The target is a bacterial phosphoribosyl-ATP pyrophosphatase, or one domain of it.

Target sequence: MSDVLKQLEAVLEERKNADPDSSYVASLHSKGLETILKKVGEEATETVIAAVGGDDGQIVYETADLWFHTMVMLSHKGISHEAVLSELERRFGLSGIEEKASRKG

Starting nanobody, numbered sequentially rather than by an antibody scheme: QVQLQESGGGLVQAGGSLRLSCAASGSSHKFFIMGWYRQAPGKQREFVAISTDDRTRDAGSVKGRFTISRDNAKNTVYLQMNSLEPEDTAVYYCNVEQYVVNYWGQGTQVTVSA

Modelled complex:
Amino acid sequence: MSDVLKQLEAVLEERKNADPDSSYVASLHSKGLETILKKVGEEATETVIAAVGGDDGQIVYETADLWFHTMVMLSHKGISHEAVLSELERRFGLSGIEEKASRKG
Amino acid sequence: QVQLQESGGGLVQAGGSLRLSCAASGSSHKFFIMGWYRQAPGKQREFVAISTDDRTRDAGSVKGRFTISRDNAKNTVYLQMNSLEPEDTAVYYCNVEQYVVNYWGQGTQVTVSA
């Protein structure tokens, strides 16, 4: 199975220092966090619109755009996508008892 | 699988105009950056203009003379070149970025005679 999220993260990290005129990712980092967050919100809205009235292909496309921009946000904040996957995995692997215990903290 | 087809180049007298087109095929996905570069004989490829999702920017050497625009329905980017000078003679290359992958066209020759 290809680890496309790991590969994408590596490219996003590399592109942080690229020329903003030839790299969209570099341009987002150059413009800053507020610009990145605006894109995340916009793509989230487009995903909702696609899910209500779009075909399956459009839903996949808009969801991928949302994931892409959330990964740019994580990269900007120095957070690995693996931290997000670990949180999701923790939720699958918790028993009811372990889940309640972890929430008492 | 994105393929780029440039057109609109040719020979024109100084002061004339040309409109370059670059049609992208092989993908229905959004292009985040679409742009134009040029390379004169014996020189390095240089930036001409870009169109992003929220703005355009052009090189100082072509400021006010060239206009980039795009038609997202046709996945096509255009370069309107006015007030052409002999120094604009070059092969013009289309460049698009989809996500993190850059695609380049084969180039179209623009020749401006005095």
């Amino acid at each position: 199975m290809s680890d496309v999220l790991k590969q994408l993260e590596a490219v996003l990290e590399e592109r942080k220092n690229a020329d903003p005129d030839s790299s969209y990712v570099a341009s987002l980092h150059s413009k800053g966090l507020e610009t990145i967050l605006k894109k995340v919100g916009e793509e989230a809205t487009e995903t909702v619109i696609a899910a209500v009235g779009g075909d399956d292909g459009q839903i996949v496309y808009e969801t991928a755009d949302l994931w892409f921009h959330t990964m740019v946000m994580l990269s900007h904040k120095g957070i690995s996508h693996e931290a997000v996957l670990s949180e999701l995995e923790r939720r699958f692997g918790l028993s009811g008892i372990e889940e309640k215990a972890s929430r008492k903290g | 699988q994105v393929q780029l087809q440039e057109s609109g180049g040719g020979l024109v007298q100084a002061g004339g105009s040309l409109r370059l087109s670059c049609a992208a095929s092989g993908s229905s996905h959004k292009f985040f950056i679409m742009g134009w570069y040029r390379q004169a004989p014996g020189k390095q490829r240089e930036f001409v203009a870009i169109s992003t999702d929220d703005r355009t920017r052009d090189a100082g050497s072509v400021k006010g003379r060239f206009t980039i625009s795009r038609d997202n329905a046709k996945n096509t980017v255009y370069l309107q070149m006015n007030s052409l000078e002999p120094e604009d003679t070059a092969v013009y290359y289309c460049n698009v970025e989809q996500y993190v992958v850059n695609y380049w066209g084969q180039g179209t020759q623009v020749t401006v005679s005095a």

All structures and changes in binding described here are predictions, not measurements.

## Round 1: positions 53 and 100

The binder's Asp53 forms a salt bridge with the target's Lys39, while Val100 rests against the target's Val11 and Phe68. What does D53T+V100D do?

The pair is predicted to diminish binding, so the starting design remains the parent. No reliable complex emerges, but removing a salt bridge and placing a charge against hydrophobic residues could each be costly.

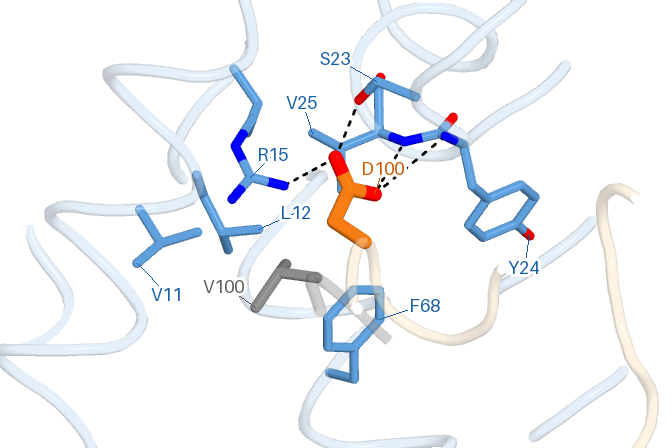
V100D near the target's Val11, Arg15 and Phe68, with the old side chain gray, the new one orange and target residues blue. These views use one predicted model apiece and draw its polar contacts as dashes; a bond that most other predictions lack is treated as absent in the text.

## Round 2: three leucines

On the target, the binder's Phe32 touches Tyr24 and His69, Ile33 touches Ser23 and Tyr24, and Asp54 pairs with Lys31. How does F32L+I33L+D54L fare?

It ranks lower than the parent. All three leucines find contacts, but Leu54 cannot pair with the target's Lys31, and the binder's Lys30 loses its bridge to the target's Glu62. The new packing may not repay those losses.

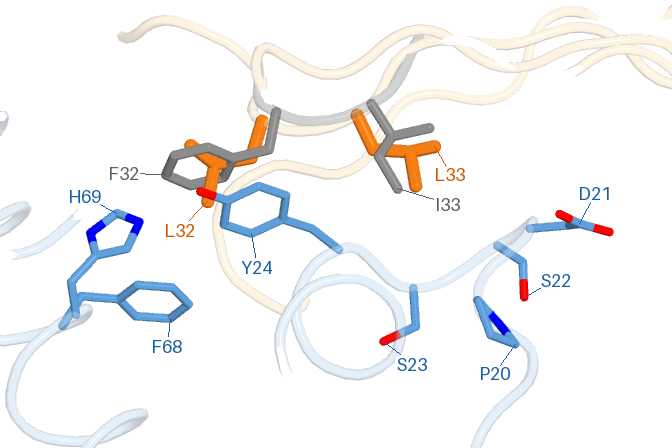
I33L and F32L beside the target's Ser23, Tyr24 and Phe68.

## Round 3: positions 32 and 57

F32W+R57K enlarges the ring touching the target's Tyr24 and His69 and swaps the cation paired with its Asp21. Does that matter?

The mutations are predicted to be tolerated, with about the same rank, and the parent stays. Trp32 and Lys57 keep their predecessors' partners, which probably explains the tie.

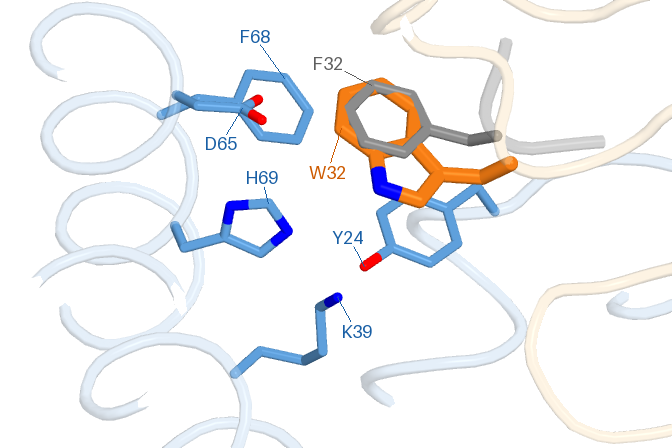
F32W beside the target's Tyr24 and His69.

## Round 4: two asparagines

The binder's Ile50 lies against the target's Asp21, and Arg57 forms a salt bridge with it. What follows from I50N+R57N?

This pair is predicted to boost binding and becomes the parent. Asn50 hydrogen-bonds to the backbone of Asp21, and Asn57 sits against that residue. Compact amides may suit this polar loop, where backbone groups are available as partners.

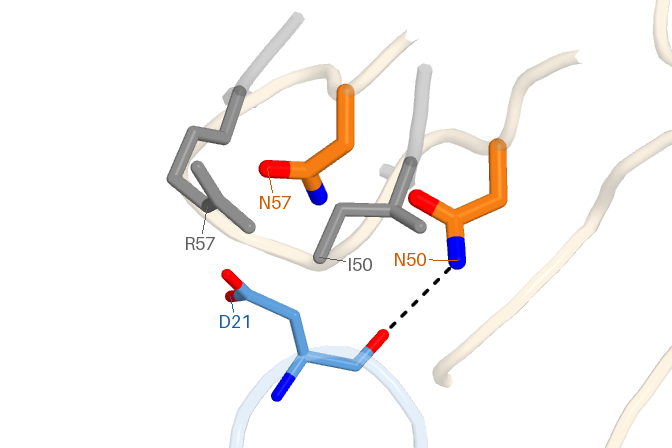
I50N and R57N around the target's Asp21.

## Round 5: positions 32 and 33

The parent's Phe32 now touches the target's Tyr24, and Ile33 its Ser22 and Ser23. Would F32R+I33L help?

It is expected to reduce affinity. Leu33 keeps both serine contacts and adds Tyr24. Arg32 bridges to the target's Glu43 and Asp65 but also approaches its Lys39, whose repulsion may offset the gain.

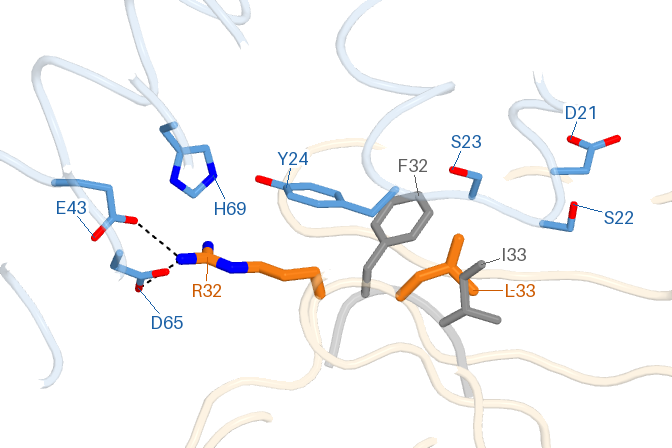
F32R and I33L near the target's Tyr24, Glu43 and Asp65.

## Round 6: tryptophan and serine

With the binder's Phe32 on the target's Tyr24 and Asn57 on its Asp21, how does F32W+N57S compare?

It is inferior by the score. Trp32 reaches Tyr24 and the target's His69, while Ser57 only grazes Asp21. Since F32W was tolerated in round 3, suspicion falls on the shorter serine, though the background differs.

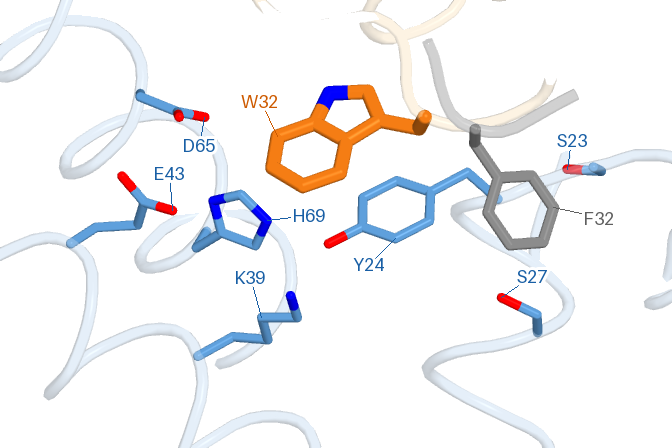
F32W near the target's Tyr24 and His69.

## Round 7: asparagine and arginine

F32N+N57R removes the ring on the target's Tyr24 and returns arginine to the site touching its Asp21. Which way does the ranking move?

The design ranks lower. Arg57 restores the salt bridge and Asn32 still meets Tyr24, so the contacts offer little explanation. Losing the ring may matter.

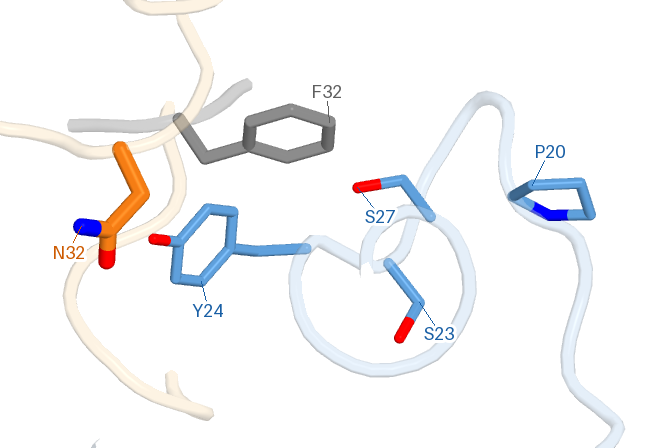
F32N beside the target's Ser23 and Tyr24.

## Round 8: positions 32, 33 and 52

The binder's Phe32, Ile33 and Thr52 touch the target's Tyr24, its Ser22 and Ser23, and its Asp21, respectively. What about F32H+I33V+T52L?

The trio is expected to enhance affinity and is carried forward. His32 keeps a ring on Tyr24, Val33 makes only glancing contact, and Leu52 reaches the target's Ser27. The binder's Arg55 gains a hydrogen bond to the target's Pro20 backbone, although Asp54 loses its salt bridge. The binder may sit better on the loop, but no single mutation can claim the credit.

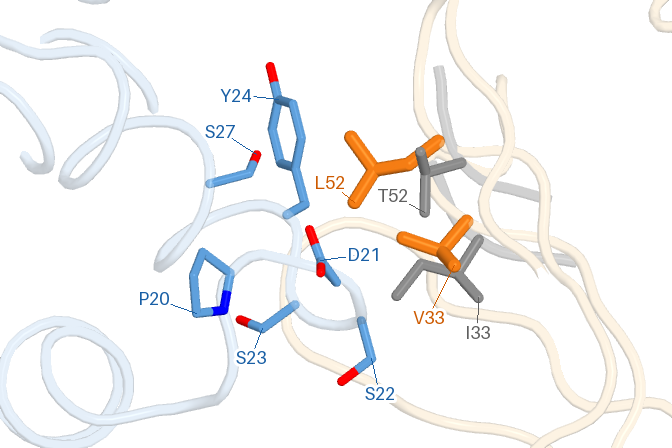
I33V and T52L near the target's Ser22, Tyr24 and Ser27.

## Round 9: positions 29 and 33

The binder's His29 leans on the target's Tyr61, and Val33 brushes its Ser22 and Tyr24. How does H29V+V33Q turn out?

It is predicted to be highly damaging, and the complex cannot be modelled confidently. Valine may miss the ring contact, or glutamine may crowd the loop.

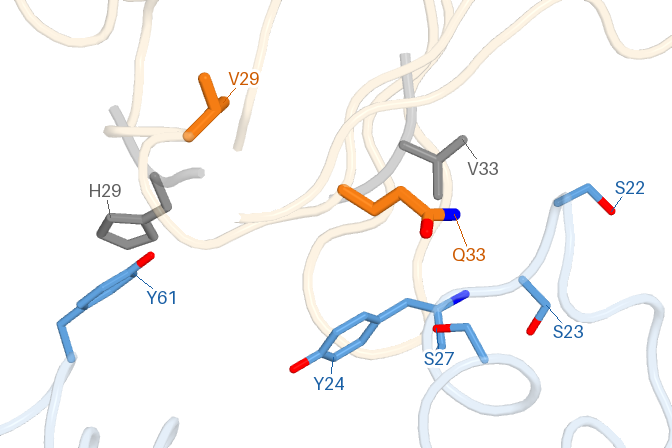
V33Q and H29V with the target's Ser22, Tyr24 and Tyr61.

## Round 10: positions 50, 52 and 57

The binder's Asn50 and Asn57 engage the target's Asp21, and Leu52 its Ser27. What happens with N50Q+L52F+N57I?

The design ranks far lower, with no trustworthy placement on the target. Two larger side chains and the loss of an amide may disturb the fit around the loop.

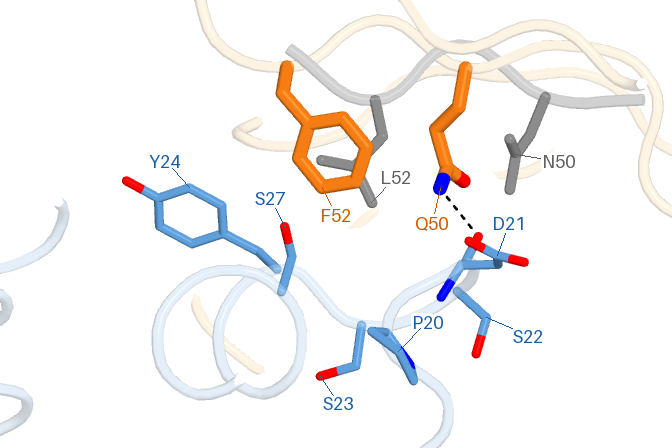
L52F and N50Q near the target's Asp21 and Ser27.

## Round 11: positions 50, 57 and 99

The binder's Tyr99 hydrogen-bonds to the target's Tyr61 and Asp65 and lies against its Phe68. What if it changes along with both asparagines at the target's Asp21, in N50V+N57H+Y99R?

Binding is predicted to diminish sharply. His57 stays on Asp21, but Val50 loses the backbone hydrogen bond. Arg99 bridges to Asp65 and keeps Phe68, yet leaves Tyr61. A salt bridge apparently cannot cover these losses.

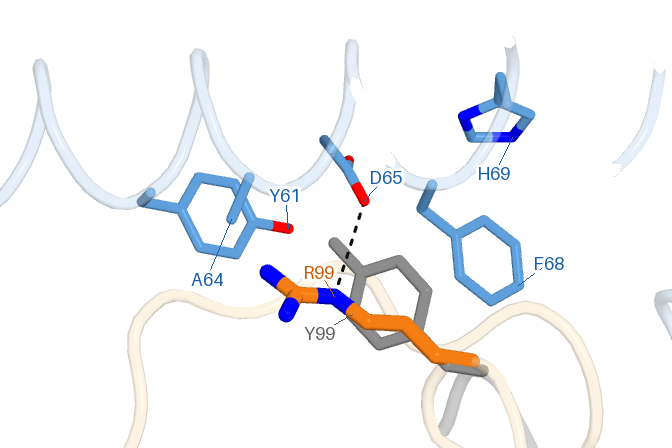
Y99R among the target's Tyr61, Asp65 and Phe68.

## Round 12: positions 55 and 99

The binder's Arg55 engages the target's Pro20 and Asp21, close to its like-charged Lys31, while Tyr99 links the target's Tyr61 and Asp65. How does R55F+Y99H do?

It is far inferior by the score, and the binder shifts position. Phe55 rests on Lys31, giving up the polar contacts. His99 hydrogen-bonds to Asp65 but only touches Tyr61. Either loss could contribute.

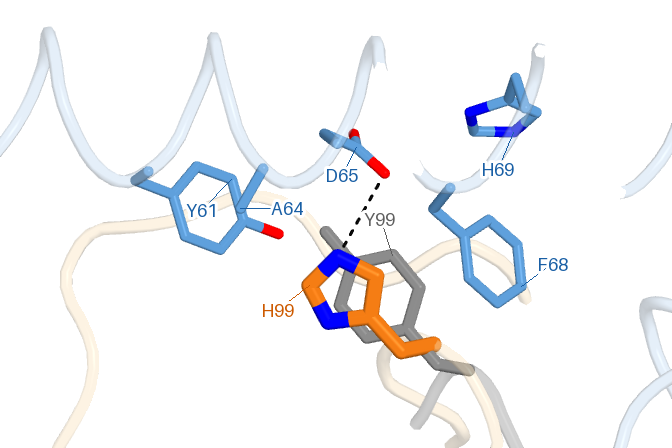
Y99H beside the target's Tyr61, Asp65 and Phe68.

## Round 13: glutamate and leucine

Y99E+V100L replaces the tyrosine bonded to the target's Tyr61 and Asp65 and the valine on its Val11 and Phe68. What is the effect?

A large reduction in affinity is expected. Leu100 retains the valine's contacts, while Glu99 loses both hydrogen bonds and brings a negative charge near Asp65. Repulsion is a likely contributor.

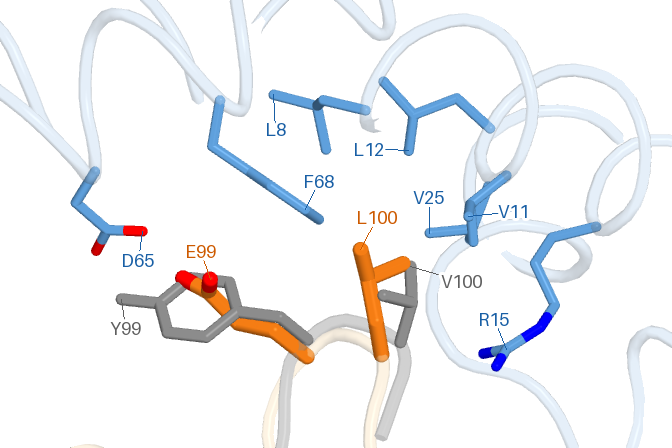
V100L and Y99E near the target's Val11, Asp65 and Phe68.

## Round 14: positions 50, 53 and 97

The binder's Asn50 bonds to the target's Asp21 backbone, Asp53 now pairs with its Lys31, and Glu97 holds its Arg15 and the Tyr24 backbone. Where does N50R+D53W+E97L land?

It ranks far below the parent and yields no dependable structure. Tryptophan and leucine cannot form the salt bridges they displace, a plausible cause.

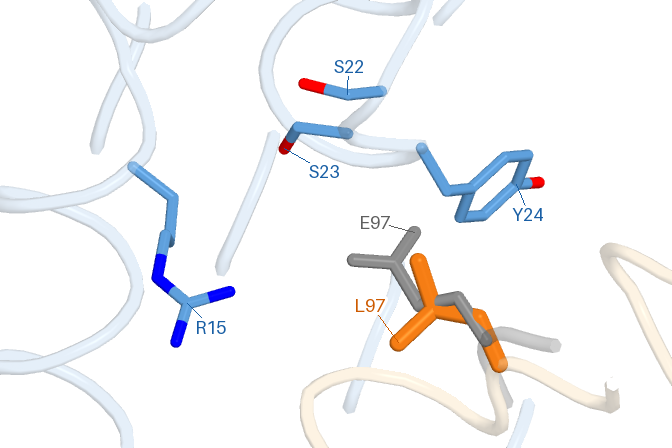
E97L near the target's Arg15 and Tyr24.

## Round 15: methionine and phenylalanine

L52M+Y99F changes the leucine on the target's Ser27 and removes the hydroxyl from the tyrosine bonded to its Tyr61 and Asp65. How much difference does that make?

The pair is predicted to be very damaging. Met52 touches the target's Asp21 instead of Ser27. Phe99 still fits against Tyr61, Asp65 and the target's Phe68 but makes no hydrogen bonds, suggesting that the ring alone is insufficient.

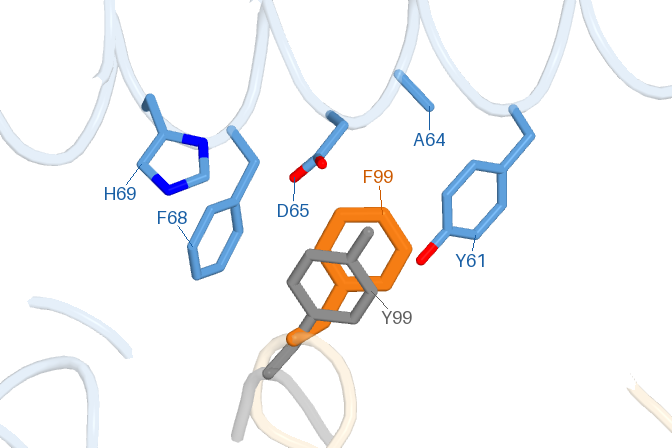
Y99F among the target's Tyr61, Asp65 and Phe68.

## Round 16: phenylalanine and leucine

What about Y99F+V100L, which alters the same hydrogen-bonding tyrosine and the valine on the target's Val11 and Phe68?

This too ranks far lower. Both residues still pack, but Phe99 lacks the hydrogen bonds and position 100 loses its backbone bond to the target's Arg15. Two large drops sharing Y99F implicate the hydroxyl without isolating it.

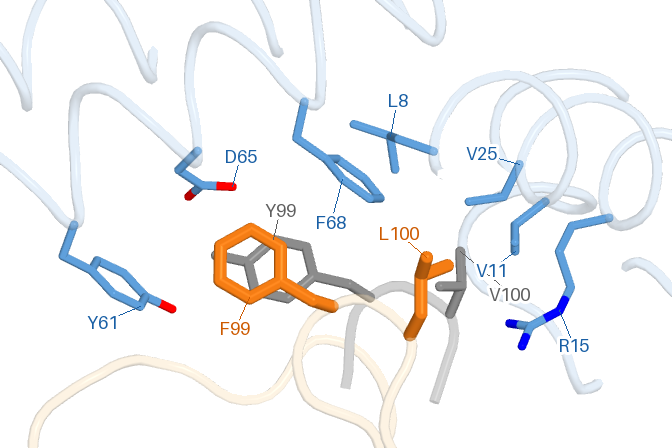
V100L and Y99F near the target's Arg15, Asp65 and Phe68.

## Round 17: positions 53 and 55

The binder's Asp53 pairs with the target's Lys31, while Arg55 engages its Pro20 and Asp21 and sits near that same lysine. What does the charge-preserving D53E+R55K do?

It is predicted to be advantageous and becomes the parent. Glu53 lies against the target's Tyr24 and bridges to its Lys39. Lys55 keeps the Asp21 bridge, dropping both the Pro20 bond and the close approach to Lys31, and the binder's Leu52 gains contact with Asp21. Longer reach and less repulsion may both help.

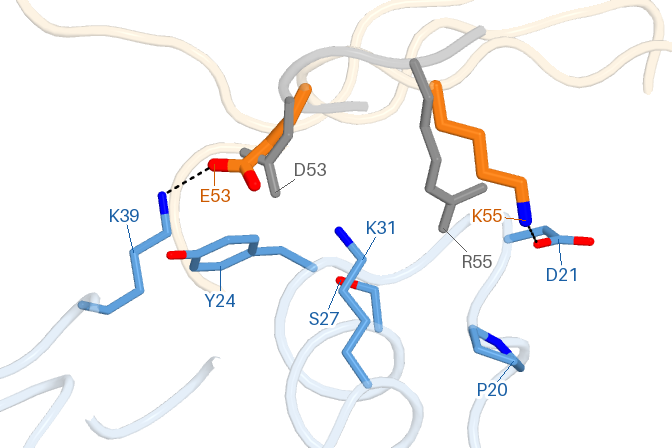
R55K and D53E near the target's Asp21, Lys31 and Lys39.

## Round 18: positions 52 and 100

The binder's Leu52 now touches the target's Asp21, Ser22 and Ser27, and Val100 still covers its Val11 and Phe68. How does L52I+V100K compare?

It is expected to reduce affinity greatly, and no confident complex is found. Lysine would put a positive charge on a hydrophobic patch beside the target's Arg15, though isoleucine's different branching could also matter.

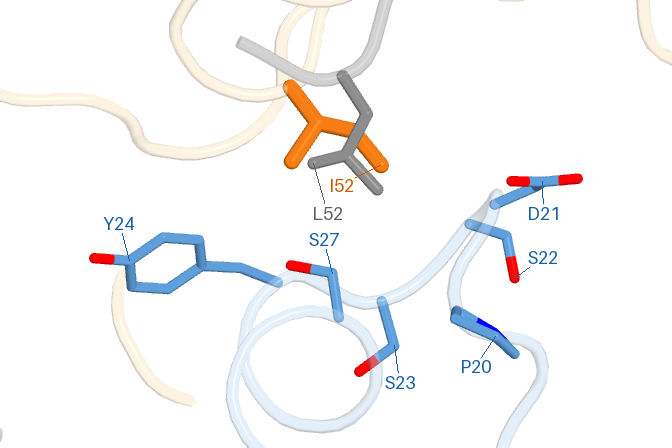
L52I near the target's Asp21, Ser22 and Ser27.

## Round 19: positions 33, 53 and 99

The binder's Val33 skims the target's Ser22 and Tyr24, Glu53 pairs with its Lys39, and Tyr99 bonds to its Tyr61 and Asp65. What comes of V33I+E53T+Y99R?

The design is much inferior by the score. Ile33 packs more fully and Arg99 bridges to Asp65, but the Lys39 bridge and Tyr61 bond disappear. The binder's Leu52 and Asn57 also lose interactions around the target's loop, so the cost is probably spread widely.

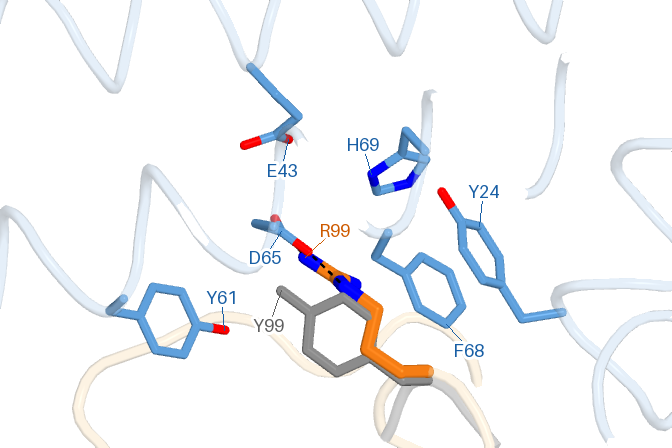
Y99R near the target's Tyr61, Asp65 and Phe68.

## What the predictions favor

The best design comes from round 17 and carries F32H+I33V+I50N+T52L+D53E+R55K+R57N. It ranks far higher than the start, with a confidently predicted interface.

Final sequence: QVQLQESGGGLVQAGGSLRLSCAASGSSHKFHVMGWYRQAPGKQREFVANSLEDKTNDAGSVKGRFTISRDNAKNTVYLQMNSLEPEDTAVYYCNVEQYVVNYWGQGTQVTVSA

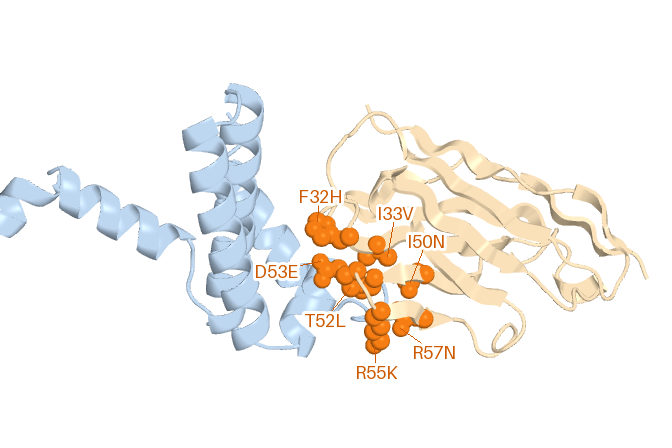
The final complex, with the target pale blue, the binder pale orange and side chains that differ from the start as orange spheres.

The predictions favor keeping the binder's CDR3 intact: acidic Glu97 for the target's Arg15, Tyr99 with its ring on Phe68 and hydroxyl toward Tyr61 and Asp65, and small, hydrophobic Val100 on Val11 and Phe68. Every design altering these ranks lower, though each includes more than one mutation.

Around the target's Asp21 loop, they favor binder amides at 50 and 57 that can bond to backbone, leucine at 52 and lysine at 55. Glutamate at 53 suits the target's Lys39, and rings at 29 and 32 suit its Tyr61 and Tyr24, with a compact valine at 33.

They argue against charges at binder position 100, an acid facing the target's Asp65, and trading hydrogen bonds for packing alone. A new salt bridge is no guarantee of better predicted binding.